Student: I have two sequences here. The target is a transcriptional repressor from Paenibacillus, possibly only one domain of it: MIPIVEELGKINHQLKMKGYKLTPQREVTVRVLLENEQDHLSAEDVYMLVKQKFPEIGLATVYRTLEMLTELQIVEKVNFGDGVARFDLRSDDHAHMHHHLICRDCGAVQEIKDDWLQSIEERIEREFGFLVSDHRLDFTGVFNKCAKTNKSECRKKRKAV
The binder is a 90-residue minibinder, and this starting design is the first template: GERLADLFRDFFREVPDAERLSADEFRARLEDFLRRQGLGGTPLAAAIVQFFQEDRIEVLFENPKGSARDAWIRREADLLERVLRFNAAQ

The two are predicted to dock like this:
């Protein structure tokens, strides 16, 4: 939870530089994203959490905030192949959220915290003179446990609203 | 979607400087427009009014005009459809 106040200050500065304000509704929305950084929330998930803190918030306001933050590249809209857009804060340090394993059968998402592309990025810089600033590599498949089971519990990890 | 986008496009064409209106004036113009479209008193009209009023100042001042206006209108129409589907599932 440390340092949410510092991260809000950085985001407020980014918004002001682009002509936007960090309104109370936008601030609560960003706080929810900061507090749940590992959960890959859908817009509806964000709304339900924000409403607990700001009961008068409308769903449209949350949608608009997430789209604005995505357009400004403060948030990344992630598609895991289940038709549900998820929203993650973009990190200046890409080392701890580089890859995801996405089960096509149950929709479970496992994060790989290692940067498996670092050596490839170094090669790109060396061979092409291209300075890599960001990457994204995810894998779709099935976990061995899901491949062996007929139970529906694997299929119930995805939620769309 | 495209029907809501056409509706929104027609409204903002009729009221091109909506950001200069007070909240009461904006509401009155929007309600009158929706009544003239045959939507007076419908749940859809009420939803449209609430949708634009809940975030009116930020929405209008941050994306009021410019070459991106049509894209903005389409996004707003898609967002309202999502709001309507979410509320219907409650």
């Amino acid at each position: 939870m440390i340092p949410i106040v510092e991260e809000l200050g950085k985001i407020n500065h980014q918004l002001k530089m682009k002509g936007y304000k960090l309104t109370p509704q936008r601030e609560v929305t960003v706080r929810v994203l900061l507090e749940n950084e590992q959960d890959h929330l859908s817009a509806e998930d964000v709304y339900m959490l924000v409403k607990q803190k700001f009961p008068e918030i409308g769903l449209a306001t949350v949608y608009r905030t997430l789209e604005m933050l995505t357009e400004l590249q403060i948030v990344e809209k992630v598609n895991f192949g289940d038709g549900v857009a998820r929203f993650d804060l973009r990190s200046d340090d890409h080392a701890h959220m580089h890859h995801h394993l996405i089960c096509r059968d149950c929709g479970a998402v496992q994060e790989i915290k290692d940067d498996w592309l670092q050596s490839i990025e170094e090669r790109i810089e060396r061979e092409f003179g291209f300075l890599v600033s960001d990457h994204r590599l995810d894998f779709t498949g099935v976990f061995n446990k899901c491949a062996k089971t007929n139970k529906s519990e694997c299929r119930k990890k995805r939620k769309a609203v | 979607g495209e029907r809501l986008a056409d509706l929104f496009r027609d409204f903002f064409r009729e009221v091109p400087d909506a950001e200069r209106l007070s909240a009461d004036e904006f509401r009155a113009r929007l309600e009158d427009f929706l009544r003239r479209q045959g939507l007076g008193g419908t749940p859809l009209a009420a939803a449209i009014v609430q949708f634009f009023q809940e975030d009116r100042i930020e929405v209008l001042f941050e994306n009021p005009k410019g070459s991106a206006r049509d894209a903005w209108i389409r996004r707003e129409a898609d967002l309202l459809e999502r709001v309507l589907r979410f509320n219907a599932a409650q």

Student: Where do the two meet?

Tutor: Mostly on target helices carrying Glu44, Tyr47, Ala60, Tyr63, Arg64, Glu67 and Glu71, plus loop residues Tyr20 and Gly58. The surface mixes greasy patches with charges of both signs. The binder meets it with helices 3, 4 and 5 and nearby loops. Everything we discuss, shapes and effects alike, comes from computed structures judged at the interface, not from measurements.

Student: The first variant carries the edits Glu54Tyr, in helix 3, and Arg82Asp, in helix 5. What happens?

Tutor: It is far less likely to bind, by the model, so the template stays. In the template, Glu54 packs on the target's Gly58 and its side chain hydrogen-bonds to Thr61 and to the backbone of Ala60 and Thr61. Arg82 forms a salt bridge with the target's Glu44 and packs on Tyr63. The variant has no reliable predicted pose, so its new contacts can't be read. Asp82 would probably repel Glu44, like charge against like, but the two edits can't be separated.

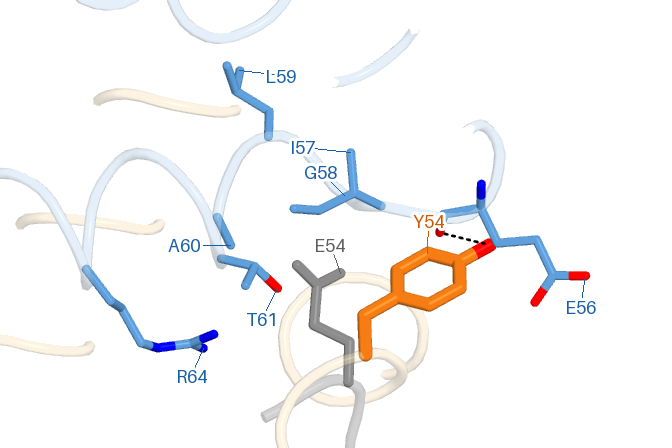
Glu54Tyr, with the old side chain gray, the new one orange and target residues including Gly58, Ala60, Thr61 and Arg64 blue. Each close-up shows one of several predicted models, with close polar atoms joined by dashes; a bond that most other predictions lack is treated as absent in the text.

Student: Next, Phe52Ile in helix 3 and Asp55Gly in the loop after it?

Tutor: The pair is expected to hurt binding, plainly but not drastically, and the template is unchanged. Residue 52 only grazes the target's Arg64, before and after. Asp55 packs on the target's Thr61 and Arg64, while Gly55 keeps just a slight touch on Arg64. Glycine has no side chain to offer, which may be part of the cost. Binder Glu58 gains a salt bridge with the target's Arg26, evidently not enough to compensate.

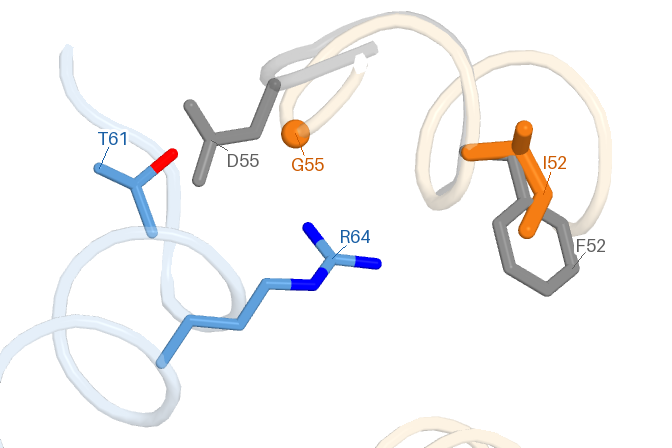
Phe52Ile and Asp55Gly beside the target's Thr61 and Arg64.

Student: What about two helix 3 edits, Phe51Tyr with Glu54Ala?

Tutor: The modelled interaction gets weaker, and the template stands. Tyr51 keeps what Phe51 has: packing on the target's Ala60 and Arg64, and a hydrogen bond from its own backbone to Arg64. Ala54 retains only a backbone hydrogen bond to the target's Thr61, losing the packing on Gly58 and every side-chain hydrogen bond. The likelier cause is that alanine has no polar group to replace glutamate's, though the edits came together.

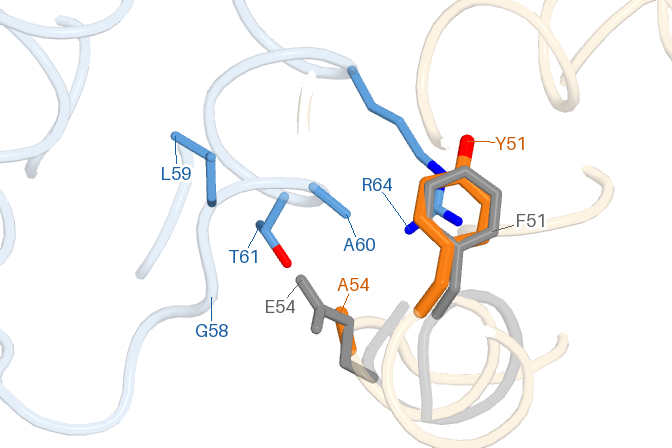
Phe51Tyr and Glu54Ala, with the target's Gly58, Ala60, Thr61 and Arg64 among the residues drawn.

Student: Now helix 5: Leu79Met and Phe86Met.

Tutor: This variant is predicted to impair binding severely, so neither edit is kept. Yet the contacts look healthy. Met79 still packs on the target's Tyr63 and Arg64 and adds Glu67; Met86 still packs on Glu44, Tyr47 and Leu59, as Phe86 does. Binder Arg82 swaps its salt bridge from the target's Glu44 to Glu67. The contact list doesn't explain so large a drop. Losing an aromatic ring at 86 is one possibility, no more.

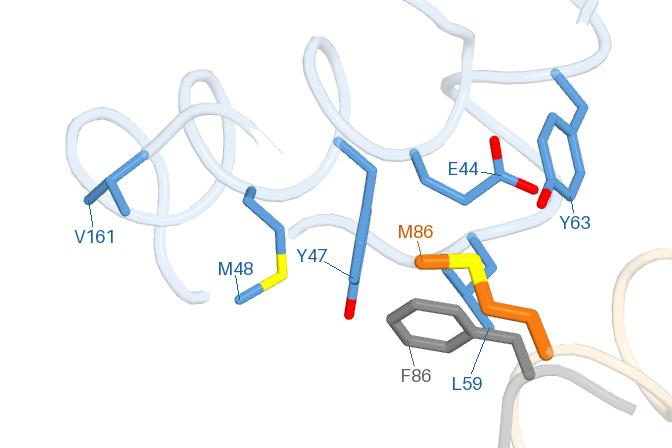
Phe86Met, with the target's Glu44, Tyr47, Leu59 and Tyr63 among the residues drawn.

Student: Phe51Met in helix 3, together with Glu76Asp in helix 5?

Tutor: The complex is predicted to be strongly destabilized, and the template remains. Phe51 packs on the target's Ala60 and Arg64, and Glu76 both packs on Arg64 and forms a salt bridge with it. With the variant's pose unreliable, nothing can be said about what replaces those contacts. Aspartate keeps the charge but is shorter, so its reach to Arg64 may suffer; how much each edit matters is open.

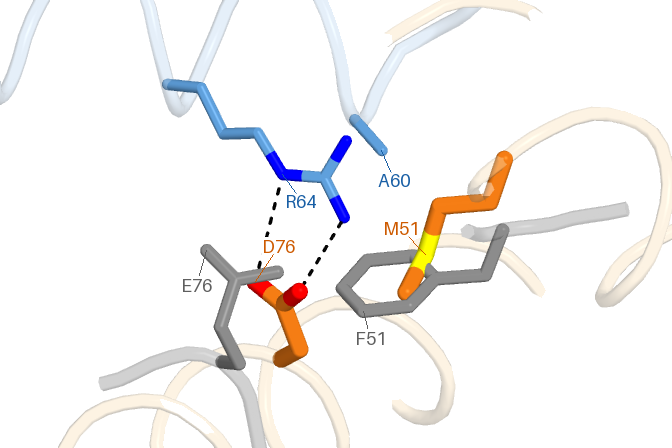
Phe51Met and Glu76Asp beside the target's Ala60 and Arg64.

Student: Then Phe52Leu, in helix 3, and Glu62Val, in the loop after helix 4?

Tutor: By the model, this one is less likely to bind, and the template holds. Glu62 packs on the target's Tyr20 and forms a salt bridge with Arg26; Val62 has no steady contact with either. Valine carries no charge to pair with Arg26, a probable part of the loss. Binder Glu58 picks up a salt bridge with Arg26 instead. Leu52 also loses the faint touch on Arg64, so the blame isn't settled.

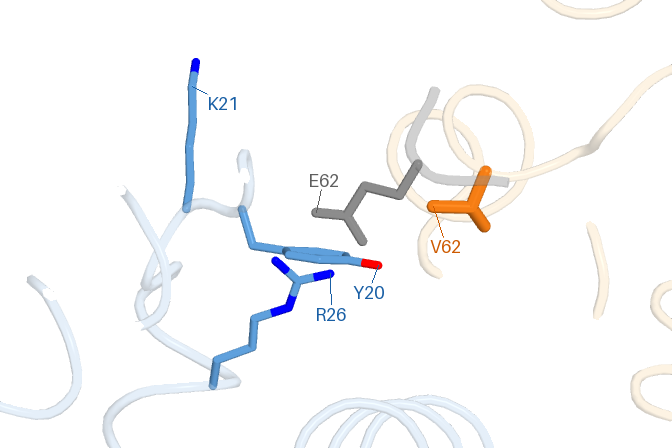
Glu62Val beside the target's Tyr20, Lys21 and Arg26.

Student: Glu76Asp comes back, this time with Arg82Met, both in helix 5.

Tutor: Binding is expected to be hurt badly, and the template doesn't change. Here the pose is readable. Asp76 keeps the salt bridge with the target's Arg64 but loses the packing on it. Met82 keeps the packing on Tyr63 but loses the salt bridge with Glu44, as an uncharged side chain must. Either loss could contribute.

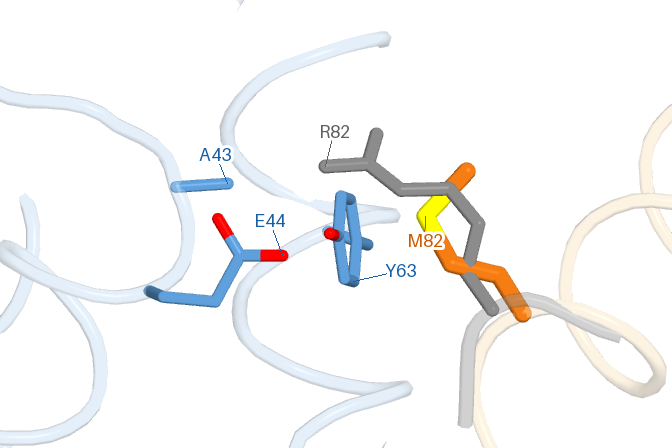
Arg82Met beside the target's Ala43, Glu44 and Tyr63.

Student: And Arg75Ala with Arg82Lys, again in helix 5?

Tutor: The modelled interaction is about as strong as before, so the template is kept. Arg75 only brushes the target's Glu71, and Ala75 has no steady contact. Lys82 still packs on the target's Tyr63, though the salt bridge with Glu44 is gone, as is binder Val83's packing on Tyr63. Lysine preserves the positive charge near Glu44, which may be why the change is tolerated.

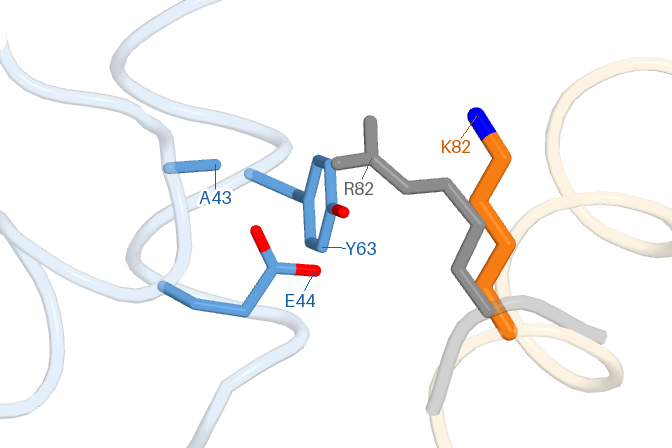
Arg82Lys beside the target's Ala43, Glu44 and Tyr63.

Student: Phe52Trp in helix 3 and Leu79Phe in helix 5?

Tutor: Together they are predicted to improve binding, and both enter the template. Trp52, like Phe52, barely meets the target's Arg64. Phe79 keeps Leu79's packing on Tyr63 and Arg64 and extends it to Glu67, where binder Arg75 now packs too. Glu54 trades its side-chain hydrogen bond to the backbone of Ala60 for one from its own backbone to Arg64. The larger aromatic surface at 79 is a reasonable explanation, but Trp52's share is unknown.

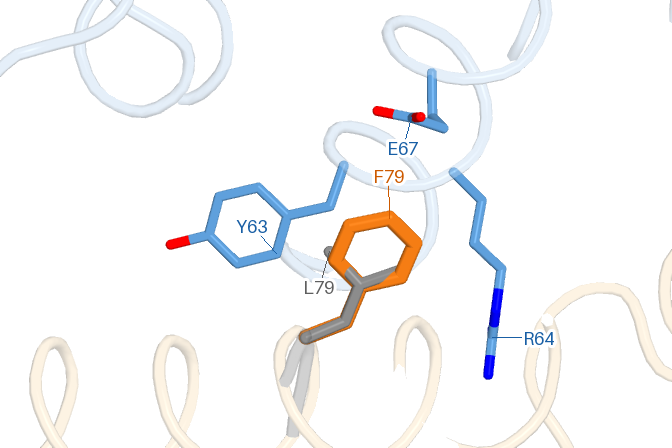
Leu79Phe beside the target's Tyr63, Arg64 and Glu67.

Student: On that new template, Glu54Tyr returns, now with Phe86Ile in helix 5.

Tutor: The model makes it much less likely to bind, and the template stays put. Glu54 still packs on the target's Gly58 and hydrogen-bonds with Thr61, and Phe86 packs on Glu44, Tyr47 and Leu59. No trustworthy pose comes out for the variant, so the replacements can't be compared. Tyrosine lacks glutamate's negative charge and isoleucine lacks phenylalanine's ring; either could matter.

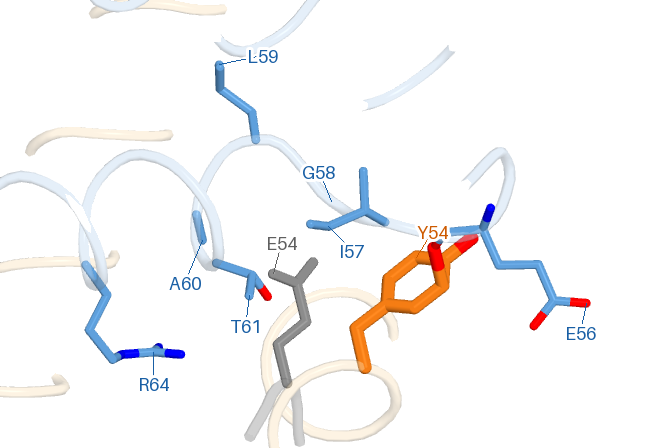
Glu54Tyr on the newer template, with the target's Gly58, Ala60, Thr61 and Arg64 among the residues drawn.

Student: What of Phe79Leu, which restores the starting residue, alongside Arg82Leu?

Tutor: A large loss of predicted binding follows, and the template keeps Phe79 and Arg82. Phe79 packs on the target's Tyr63, Arg64 and Glu67; Arg82 packs on Tyr63 and bridges to Glu44. The variant's pose can't be trusted. Since the starting design also has Leu79, that residue alone seems an unlikely culprit. Leu82, with no charge for Glu44, is the stronger suspect.

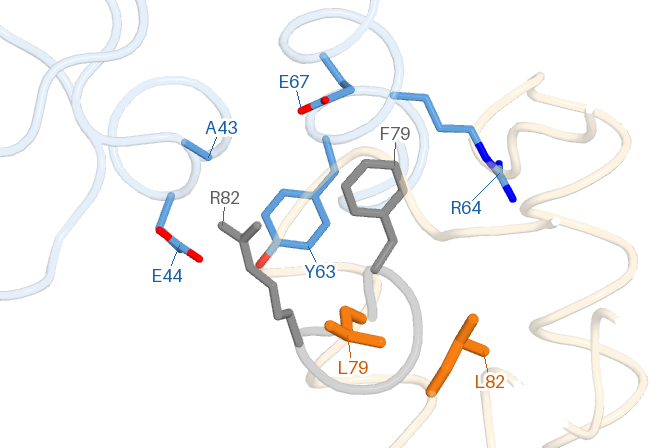
Phe79Leu and Arg82Leu, the variant laid onto the earlier design's pose, beside the target's Ala43, Glu44, Tyr63, Arg64 and Glu67.

Student: Glu54Met in helix 3 with Glu62Asp in the loop?

Tutor: This is expected to weaken the complex greatly, so the template is untouched. Asp62 retains both of Glu62's contacts, packing on the target's Tyr20 and the salt bridge with Arg26. Met54, by contrast, has no steady contact at all, where Glu54 packs on Gly58 and hydrogen-bonds with Thr61. Methionine can't stand in for a charged, hydrogen-bonding side chain, so position 54 looks the likelier source. Arg75's new salt bridge with the target's Glu67 doesn't rescue it.

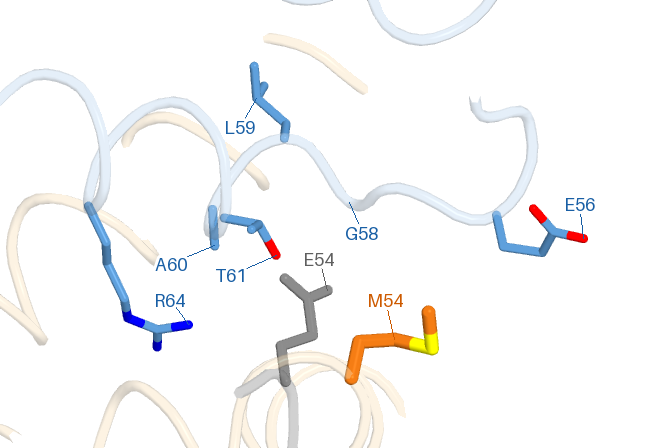
Glu54Met, with the target's Gly58, Ala60, Thr61 and Arg64 among the residues drawn.

Student: Glu2Pro, in helix 1, and Trp52Leu, in helix 3?

Tutor: Predicted binding drops sharply, and the template still has Glu2 and Trp52. Residue 2 has no steady target contact either way, and residue 52 just skims the target's Arg64 in both. Binder Glu54 and Asp55 even gain packing on the target's Thr61. The contacts therefore don't account for the fall. Proline tends to disrupt helices, so a change within the binder is possible, but unproven.

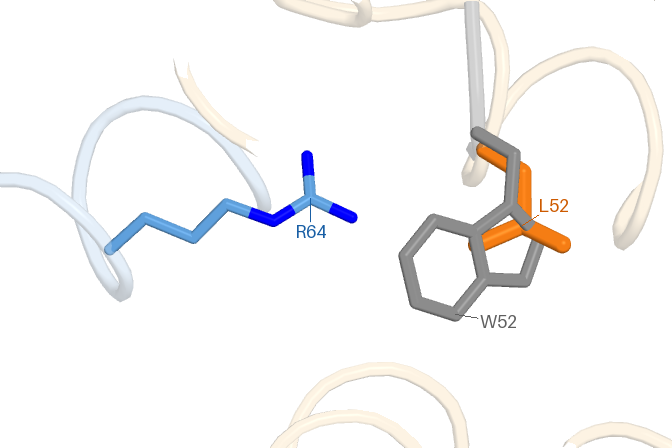
Trp52Leu beside the target's Arg64.

Student: Two neighbours in the loop before helix 5: Ser67Arg and Ala68Ser.

Tutor: The modelled interaction gets stronger, and both edits join the template. Ser67 has no steady target contact, whereas Arg67 forms a salt bridge with the target's Glu71, a natural pairing of opposite charges. Residue 68 touches nothing steadily before or after. Elsewhere, Glu54 gains contacts with Ala60 and Asp55 a hydrogen bond to Thr61, while Val59 stops packing on Arg64. Arg67 is the probable main contributor, though Ser68 isn't tested separately.

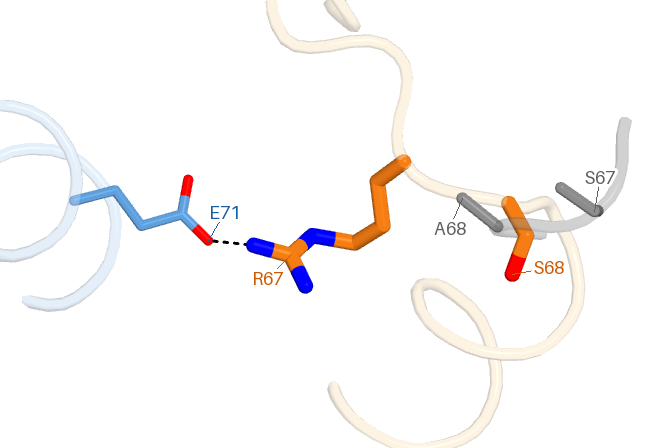
Ser67Arg and Ala68Ser, the old binder laid onto the new pose, beside the target's Glu71.

Student: And Arg82Leu once more, with Val83Ile next to it in helix 5?

Tutor: The complex is predicted to be much less stable, so the template is retained. Arg82 now packs on the target's Tyr63 without the Glu44 salt bridge, and Val83 packs on Leu59, Ala60 and Tyr63. The variant gives no dependable pose, so the contacts can't explain the loss. Isoleucine is slightly larger than valine and might crowd that site, but Leu82 could equally be responsible.

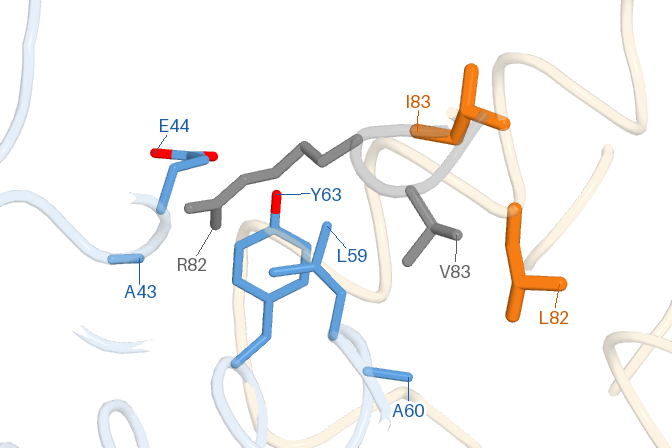
Arg82Leu and Val83Ile, the variant laid onto the earlier design's pose, beside the target's Ala43, Glu44, Leu59, Ala60 and Tyr63.

Student: So which design comes out on top?

Tutor: The template carrying Phe52Trp, Ser67Arg, Ala68Ser and Leu79Phe, which the model expects to bind far better than the start: GERLADLFRDFFREVPDAERLSADEFRARLEDFLRRQGLGGTPLAAAIVQFWQEDRIEVLFENPKGRSRDAWIRREADFLERVLRFNAAQ

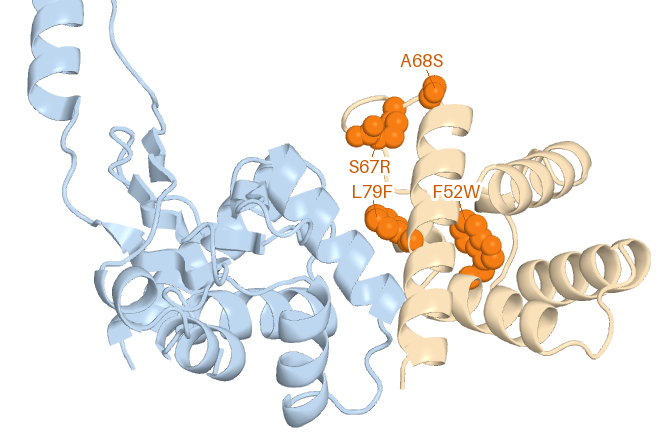
The whole final complex, target pale blue and binder pale orange, with the side chains that differ from the start as orange spheres.

Student: What, then, does this target want from a binder?

Tutor: The predictions favor a greasy core ringed by well-matched charges. For the core, they favor phenylalanine at 51, 79 and 86 and valine at 83, against the target's Leu59, Ala60, Tyr63 and the flat side of its charged neighbours. Methionine at any of those three phenylalanine positions came with a large loss, always alongside another edit.

Around the core, they favor glutamate at 54, for Gly58, Ala60 and Thr61: tyrosine, alanine and methionine there all accompanied losses. Glutamate at 76 suits Arg64, and shortening it to aspartate twice went with a large drop. An acid at 62 suits Tyr20 and Arg26. Arginine at 67 can pair with Glu71. Position 82 seems to want a positive charge, since lysine was tolerated but aspartate, methionine and leucine were not, each in a pair.

Tryptophan at 52 belongs to the best design, yet hardly touches the target, so its role is unclear. What to avoid is trading a charged side chain for a greasy one where the target offers an opposite charge or hydrogen bonds, and assuming that a full set of contacts guarantees strong predicted binding. Whether any of these designs really binds remains unknown.